The starting design is a helical minibinder of 93 residues, and it rests its fifth and sixth helices against a predicted transcriptional regulator from Eggerthellaceae. All structures here are models, and computation, not experiment, decides whether an edit strengthens, weakens or maintains binding.

Target sequence: MENTSLKSQVGSNIARLRTAAGIPQGSFALMVGVSRQYLIDIESGRANPTVDVLERIAGGLDIPIRALFEDF

Starting design: SLLSEEEAEELRAFLRRLDPDIRDEIREIAREAIRERPRQARAYPRSGTFEGLVEAALPVMSEEQLQRFFRVFLRQKGSARVARRVAARVEAR

Backbone model:
């Protein structure tokens, strides 16, 4: 049984959903108002983003915020 | 120019319907960017409208100013498509 942190699971979902939408990481970071490095850290599970940041990410993907927490 | 005529019209139409608080925050970011780089901003002459101000400011915004711009802009419902297009163009500048 794999033990994966919530941050890692959410980060992996963000990367998957962004990539499926065809959005480059650099332009996505810019449009959701974070640095490119911070987005890298979020997607890898190294950062602990606020609810406000997650809301902007979900808004940038045009999905409800709950979708970031699905399909673990 | 930064945007095609079609992209610029799409952006202008969206800017006209911004909620007042979002509009005010964006105006201040745009004014700050132009104040910091007035000679560069002259390359992008625009009307005296809010839309013209934003169009002149976007090409000269710093990365930090762009991040602040988009953070505010995405608070507007329905903004994601326009934000994506603008972000792609400013990243490529």
């Amino acid at each position: 049984m794999e033990n994966t942190s919530l941050k890692s699971q959410v980060g992996s979902n963000i990367a998957r959903l962004r990539t499926a939408a065809g959005i480059p990481q650099g332009s996505f970071a810019l449009m959701v108002g974070v640095s490119r490095q911070y987005l890298i850290d979020i997607e890898s599970g190294r950062a602990n983003p606020t609810v406000d940041v997650l809301e902007r990410i979900a808004g940038g993907l045009d999905i409800p915020i709950r979708a970031l927490f699905e399909d673990f | 120019s930064l945007l095609s005529e079609e992209e610029a019209e799409e952006l202008r139409a969206f800017l006209r319907r911004l909620d007042p608080d979002i509009r005010d925050e964006i105006r201040e970011i745009a004014r700050e960017a132009i104040r910091e780089r007035p000679r560069q901003a002259r390359a992008y002459p625009r009307s005296g409208t809010f839309e013209g101000l934003v169009e002149a400011a976007l090409p000269v915004m710093s990365e930090e100013q762009l991040q602040r711009f988009f953070r505010v802009f995405l608070r507007q419902k329905g903004s994601a498509r326009v934000a994506r297009r603008v972000a792609a163009r400013v990243e490529a500048r």

On the binder's fifth helix, Leu66 and Phe70 lie against the target's Leu30, and Phe70 also reaches Met31. Gln67 meets the target's Gly33 and Val34, Leu74 meets Val32, and Arg71 sits close to the similarly charged Arg56. On the sixth helix, Arg84 and Ala87 both contact the target's Met31, with Arg84 extending to Ile23. Glu91 lies over the target's Gly26 and Ser27 and hydrogen-bonds to the Ser27 backbone.

The first step is Asp21Glu, in the binder's second helix, where the aspartate has no lasting contact with the target. The edit is predicted to be neutral. Glutamate keeps the charge and is no more engaged with the target, so the starting sequence remains the working design.

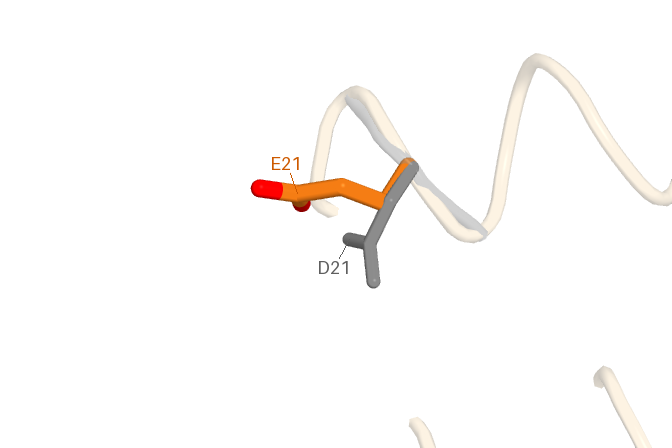
Asp21Glu, with the old binder laid onto the new pose, the old side chain gray and the new one orange; target residues, blue in these close-ups, are too distant to appear. The close-ups each come from a single predicted structure, whose polar contacts are dashed; a bond that most other predictions lack is treated as absent in the text.

Next comes Ala88Ile, in the sixth helix, where the alanine only grazes the target's Ser27. Predicted binding is much stronger. Isoleucine reaches the target's Pro24, and probably supplies nonpolar contact with the proline ring that a methyl group is too short to make. The binder's Arg84 also gains a hydrogen bond to the backbone of the target's Ala21, and Glu91 gains one to Ser27, while Leu74 slips off Val32. Ile88 joins the working design.

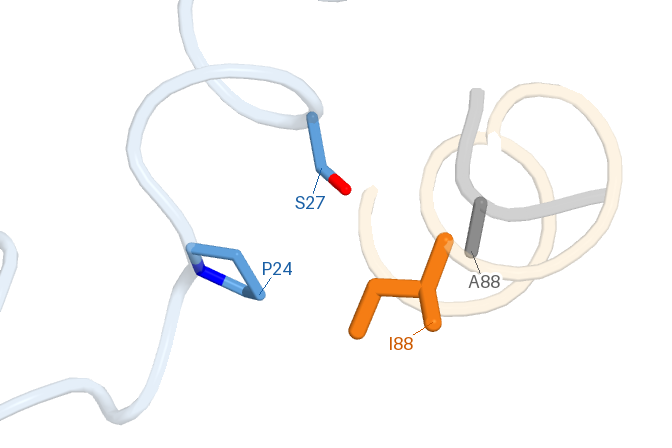
Ala88Ile, with the target's Pro24 and Ser27.

Arg84Tyr replaces the arginine that makes this bond to Ala21 and lies along the target's Ile23 and Met31. Predicted affinity falls sharply. Tyrosine keeps both nonpolar contacts, but the hydrogen bond goes, as does a contact between the binder's Ala80 and the target's Asp62. Arginine may suit the site because it combines a flexible hydrocarbon stem with a tip that donates hydrogen bonds. Arg84 stays.

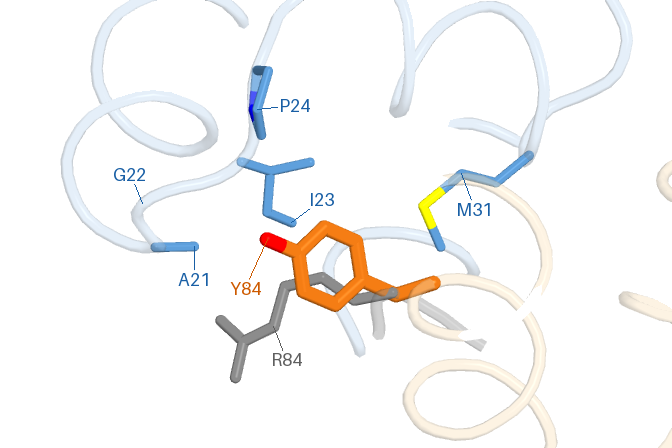
Arg84Tyr, with the target's Ala21, Ile23, Pro24 and Met31.

In the fifth helix, Phe70Gln changes the ring that covers the target's Leu30 and Met31. This is predicted to be strongly deleterious. The variant cannot be placed reliably on the target, so its contacts are unknown. A polar amide is presumably a poor substitute for a broad aromatic surface over hydrophobic side chains, and phenylalanine is kept.

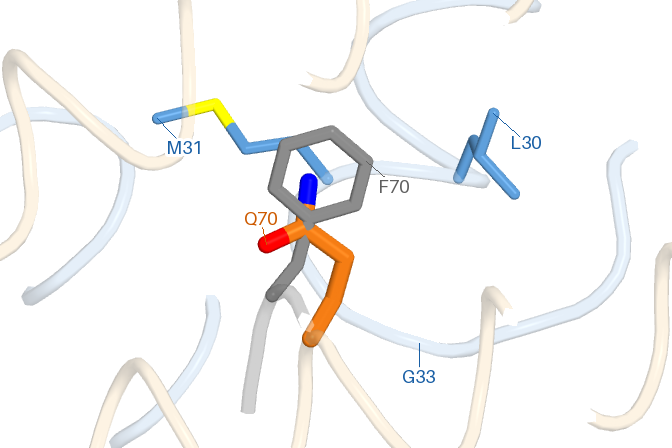
Phe70Gln, with the target's Leu30, Met31 and Gly33.

The following step, Ala83Glu, alters a small sixth-helix residue resting against the target's Met31. The modelled interaction gets much weaker. Glutamate still touches Met31, and the binder's Gln67 and Arg71 pick up hydrogen bonds to the target's backbone, but Leu74 leaves Met31 for Arg56 and Ala80 loses Asp62. A larger, charged group beside the methionine likely disturbs the fit by more than new hydrogen bonds can repay. The edit is dropped.

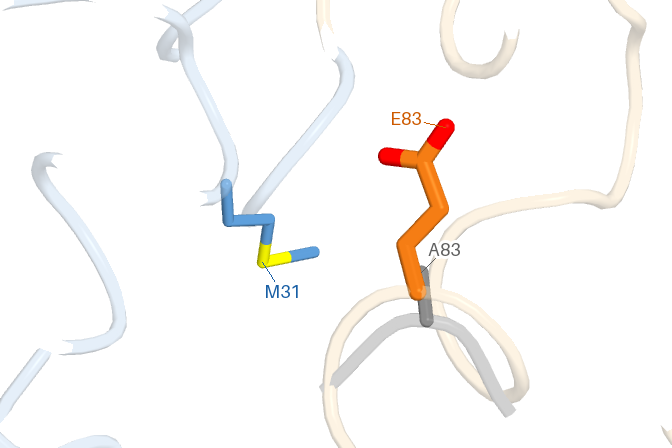
Ala83Glu, with the target's Met31.

Ile88Glu puts an acid in place of the isoleucine on the target's Pro24. Predicted binding is weaker. Glutamate merely brushes Gly22, Pro24 and Ser27, and the binder's Glu91 loses a hydrogen bond to Ser27, although the fifth helix gains some contacts. A carboxylate seems ill suited to covering the proline ring, so isoleucine remains.

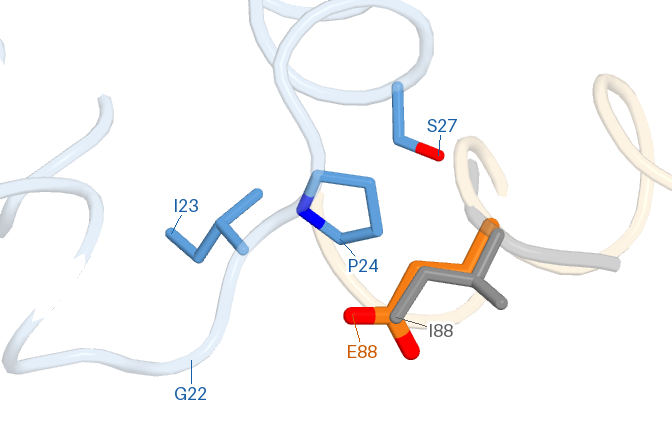
Ile88Glu, with the target's Gly22, Ile23, Pro24 and Ser27.

Leu74Tyr concerns a fifth-helix leucine that, in the working design, leans on the target's Met31. It is predicted to impair binding severely. Tyrosine retains Met31 and adds the target's Gly60, so the contacts alone do not explain the loss. The rigid ring may be awkward to accommodate here, and it is not carried forward.

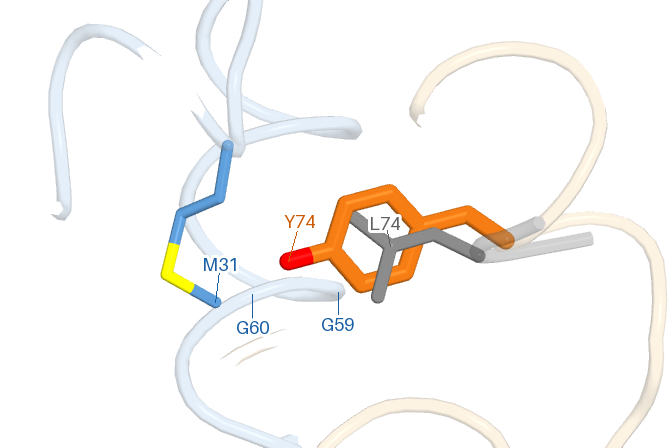
Leu74Tyr, with the target's Met31, Gly59 and Gly60.

Ala87Ile enlarges a sixth-helix residue that sits against the target's Ser27 and Met31. Predicted affinity drops steeply. Isoleucine keeps those contacts and reaches Leu30, but the binder's Phe70 loses Leu30, Arg84 loses its bond to Ala21, and Glu91 leaves Gly26. The branched side chain probably crowds a snug spot and displaces its neighbours. The working design keeps alanine.

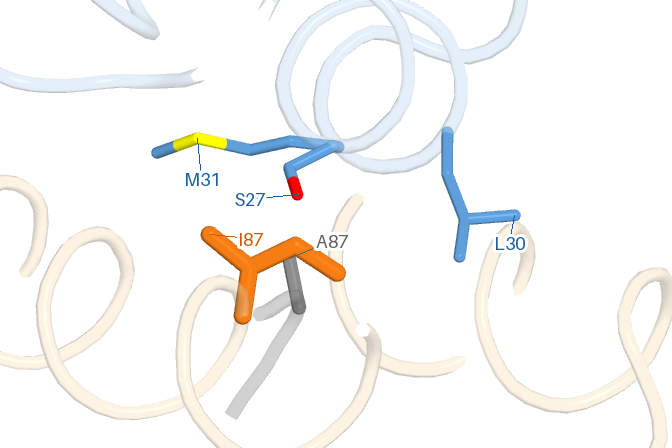
Ala87Ile, with the target's Ser27, Leu30 and Met31.

Leu74Arg returns to the leucine beside the target's Met31. The edit is predicted to improve binding. Arginine donates a hydrogen bond to the Met31 backbone and lies against the target's Val32 and Arg56, despite the like charge of the latter. Elsewhere, the binder's Arg71 is no longer charge-to-charge with Arg56, while Gln67 and Ala80 lose their contacts with Gly33 and Asp62. A flexible chain can plausibly reach a backbone carbonyl that leucine cannot bond to and tyrosine did not engage. Arg74 enters the working design alongside Ile88.

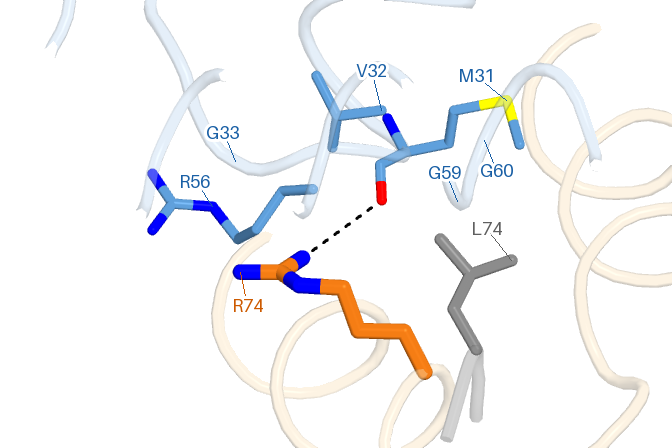
Leu74Arg, with the target's Met31, Val32, Arg56 and Gly60.

Ala83Arg brings the same side chain to the alanine that now just skims the target's Met31. Predicted binding is far weaker. The arginine rests on Met31 and hydrogen-bonds to its backbone, contacts that look favourable and do not account for the result. Since glutamate also fared badly here, the position may have little tolerance for long, charged side chains of either sign. Ala83 is retained.

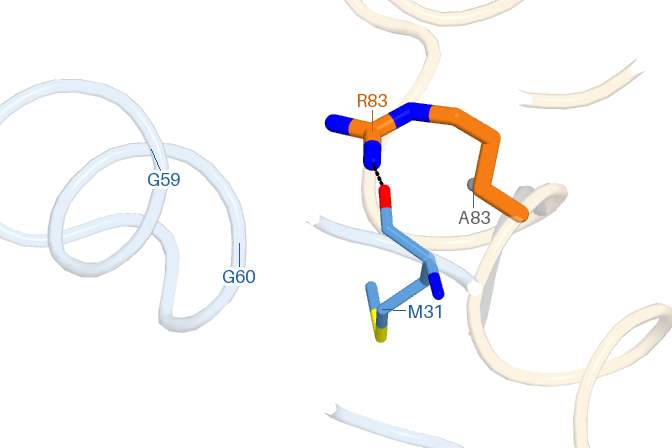
Ala83Arg, with the target's Met31, Gly59 and Gly60.

With Ala87Glu, the alanine against the target's Ser27 becomes an acid. The modelled interaction weakens greatly, and no dependable binding arrangement emerges. Taken with the isoleucine result, this suggests a lack of room, perhaps compounded by the cost of burying a charge. Alanine stays here too.

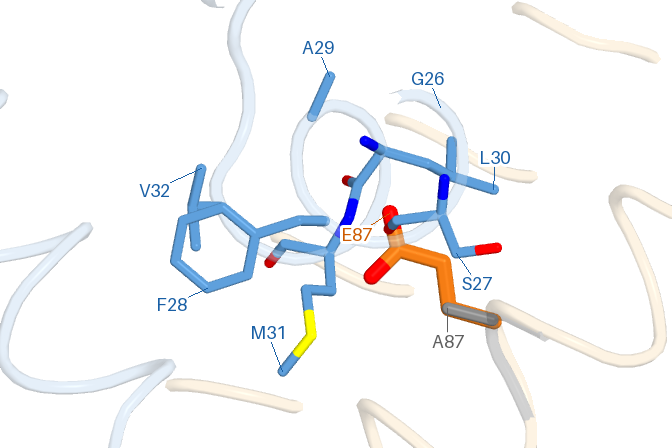
Ala87Glu, with the variant laid onto the earlier design's pose and the target's Gly26, Ser27, Leu30 and Met31 among the residues drawn.

Ser79Gln lengthens a sixth-helix residue that has no regular partner on the target. Predicted affinity is essentially unchanged. Glutamine makes only a glancing contact with the target's Gly59, apparently too little to matter, and the edit is not adopted.

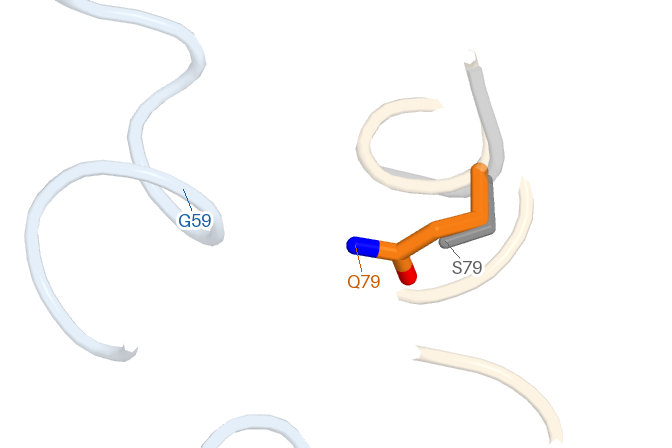
Ser79Gln, with the target's Gly59.

Arg39Glu reverses a charge in the binder's third helix, where the arginine makes no consistent target contact. This is predicted to be neutral. Glutamate also stays clear of the target. A salt bridge that the working design makes between its Glu91 and the target's Arg36 disappears, which hints that this pairing contributes little. Arg39 is left in place.

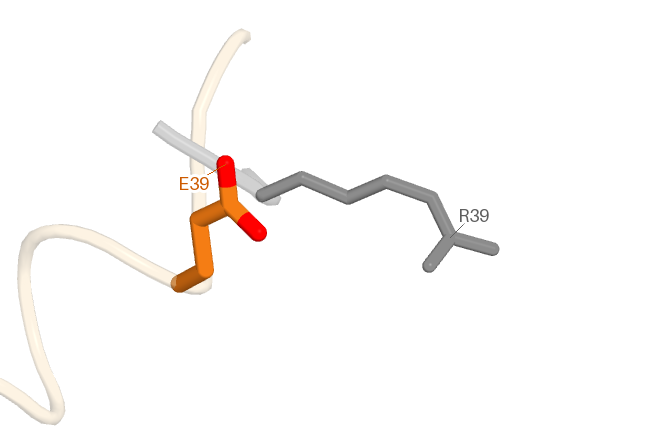
Arg39Glu, with no target residue near enough to be drawn.

Phe73Leu trims a fifth-helix residue that, although next to Arg74, has no stable contact with the target. Predicted binding holds about level. Leucine does not engage the target either, and probably preserves enough hydrophobic character for the binder's own packing. The working design is unchanged.

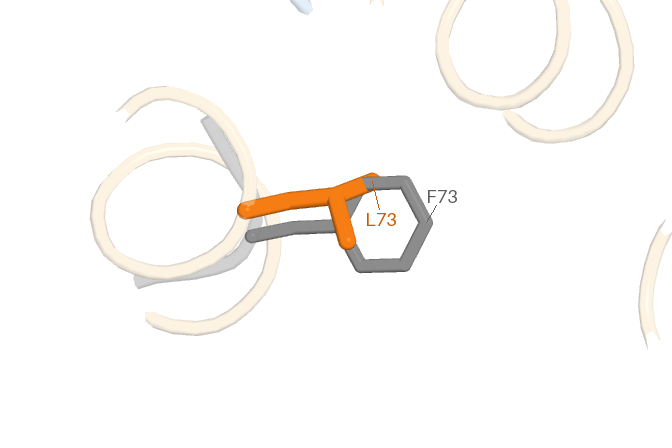
Phe73Leu, with no target residue within drawing range.

Ile88Asn swaps the isoleucine on the target's Pro24 for a short amide. It is predicted to be highly deleterious, and the model finds no trustworthy placement for the variant. As with glutamate, the likely cause is the loss of nonpolar cover for the proline. The edit is discarded.

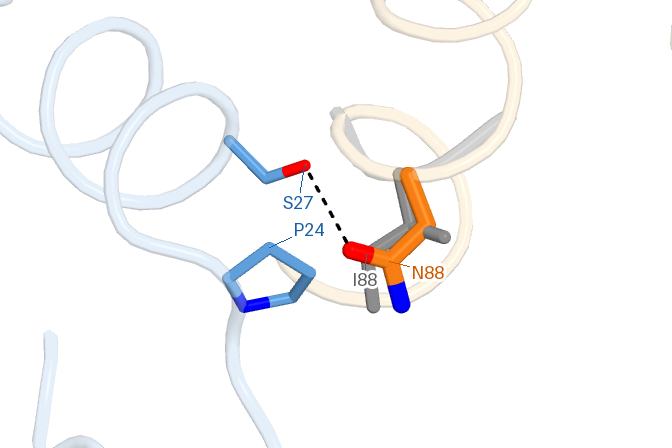
Ile88Asn, with the target's Pro24 and Ser27.

Ile88Val shortens that same Pro24-facing side chain by one carbon. Predicted affinity falls. Valine only lightly touches Pro24 and Ser27, and the salt bridge from Glu91 to the target's Arg36 is lost. Because that bridge also vanished in a neutral step, the shorter reach is the likelier reason. Ile88 is kept.

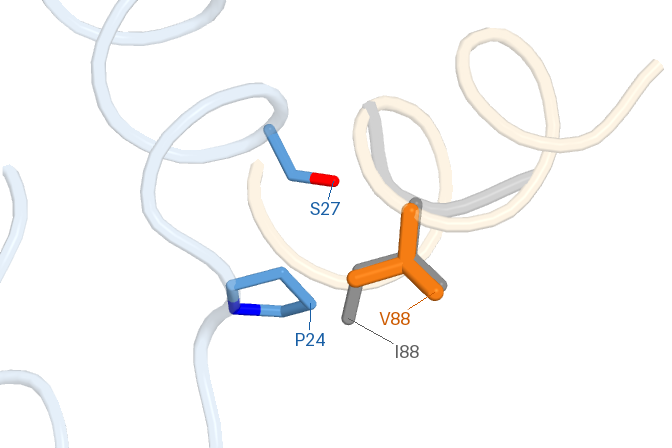
Ile88Val, with the target's Pro24 and Ser27.

The best design overall carries Ala88Ile and Leu74Arg. Its interface is modelled with confidence, and its predicted binding is much stronger than that of the starting design.

Final design: SLLSEEEAEELRAFLRRLDPDIRDEIREIAREAIRERPRQARAYPRSGTFEGLVEAALPVMSEEQLQRFFRVFRRQKGSARVARRVAIRVEAR

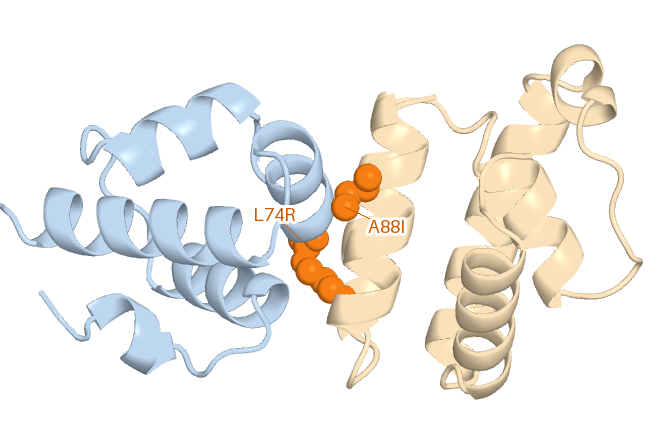
The final complex, with the target pale blue, the binder pale orange and the side chains that differ from the start shown as orange spheres.

Against this target, the predictions favor a hydrophobic centre over its Leu30 and Met31, supplied by the binder's aromatic Phe70 with Leu66 alongside. Position 88 wants a nonpolar side chain long enough to rest on the target's Pro24, and isoleucine is the best of those tried. Arginine is preferred at 74, where it bonds to the Met31 backbone, and at 84, where it lies along Ile23 and Met31. The binder's Glu91 completes the interface at Gly26, Ser27 and Arg36, though it was never edited itself. The predictions also favor keeping alanine at 83 and 87, and they argue against larger side chains there, tyrosine at 74 or 84, glutamine at 70, and polar or shorter residues at 88. The edits tried at 21, 39, 73 and 79, which have little or no contact with the target, leave predicted binding about where it was.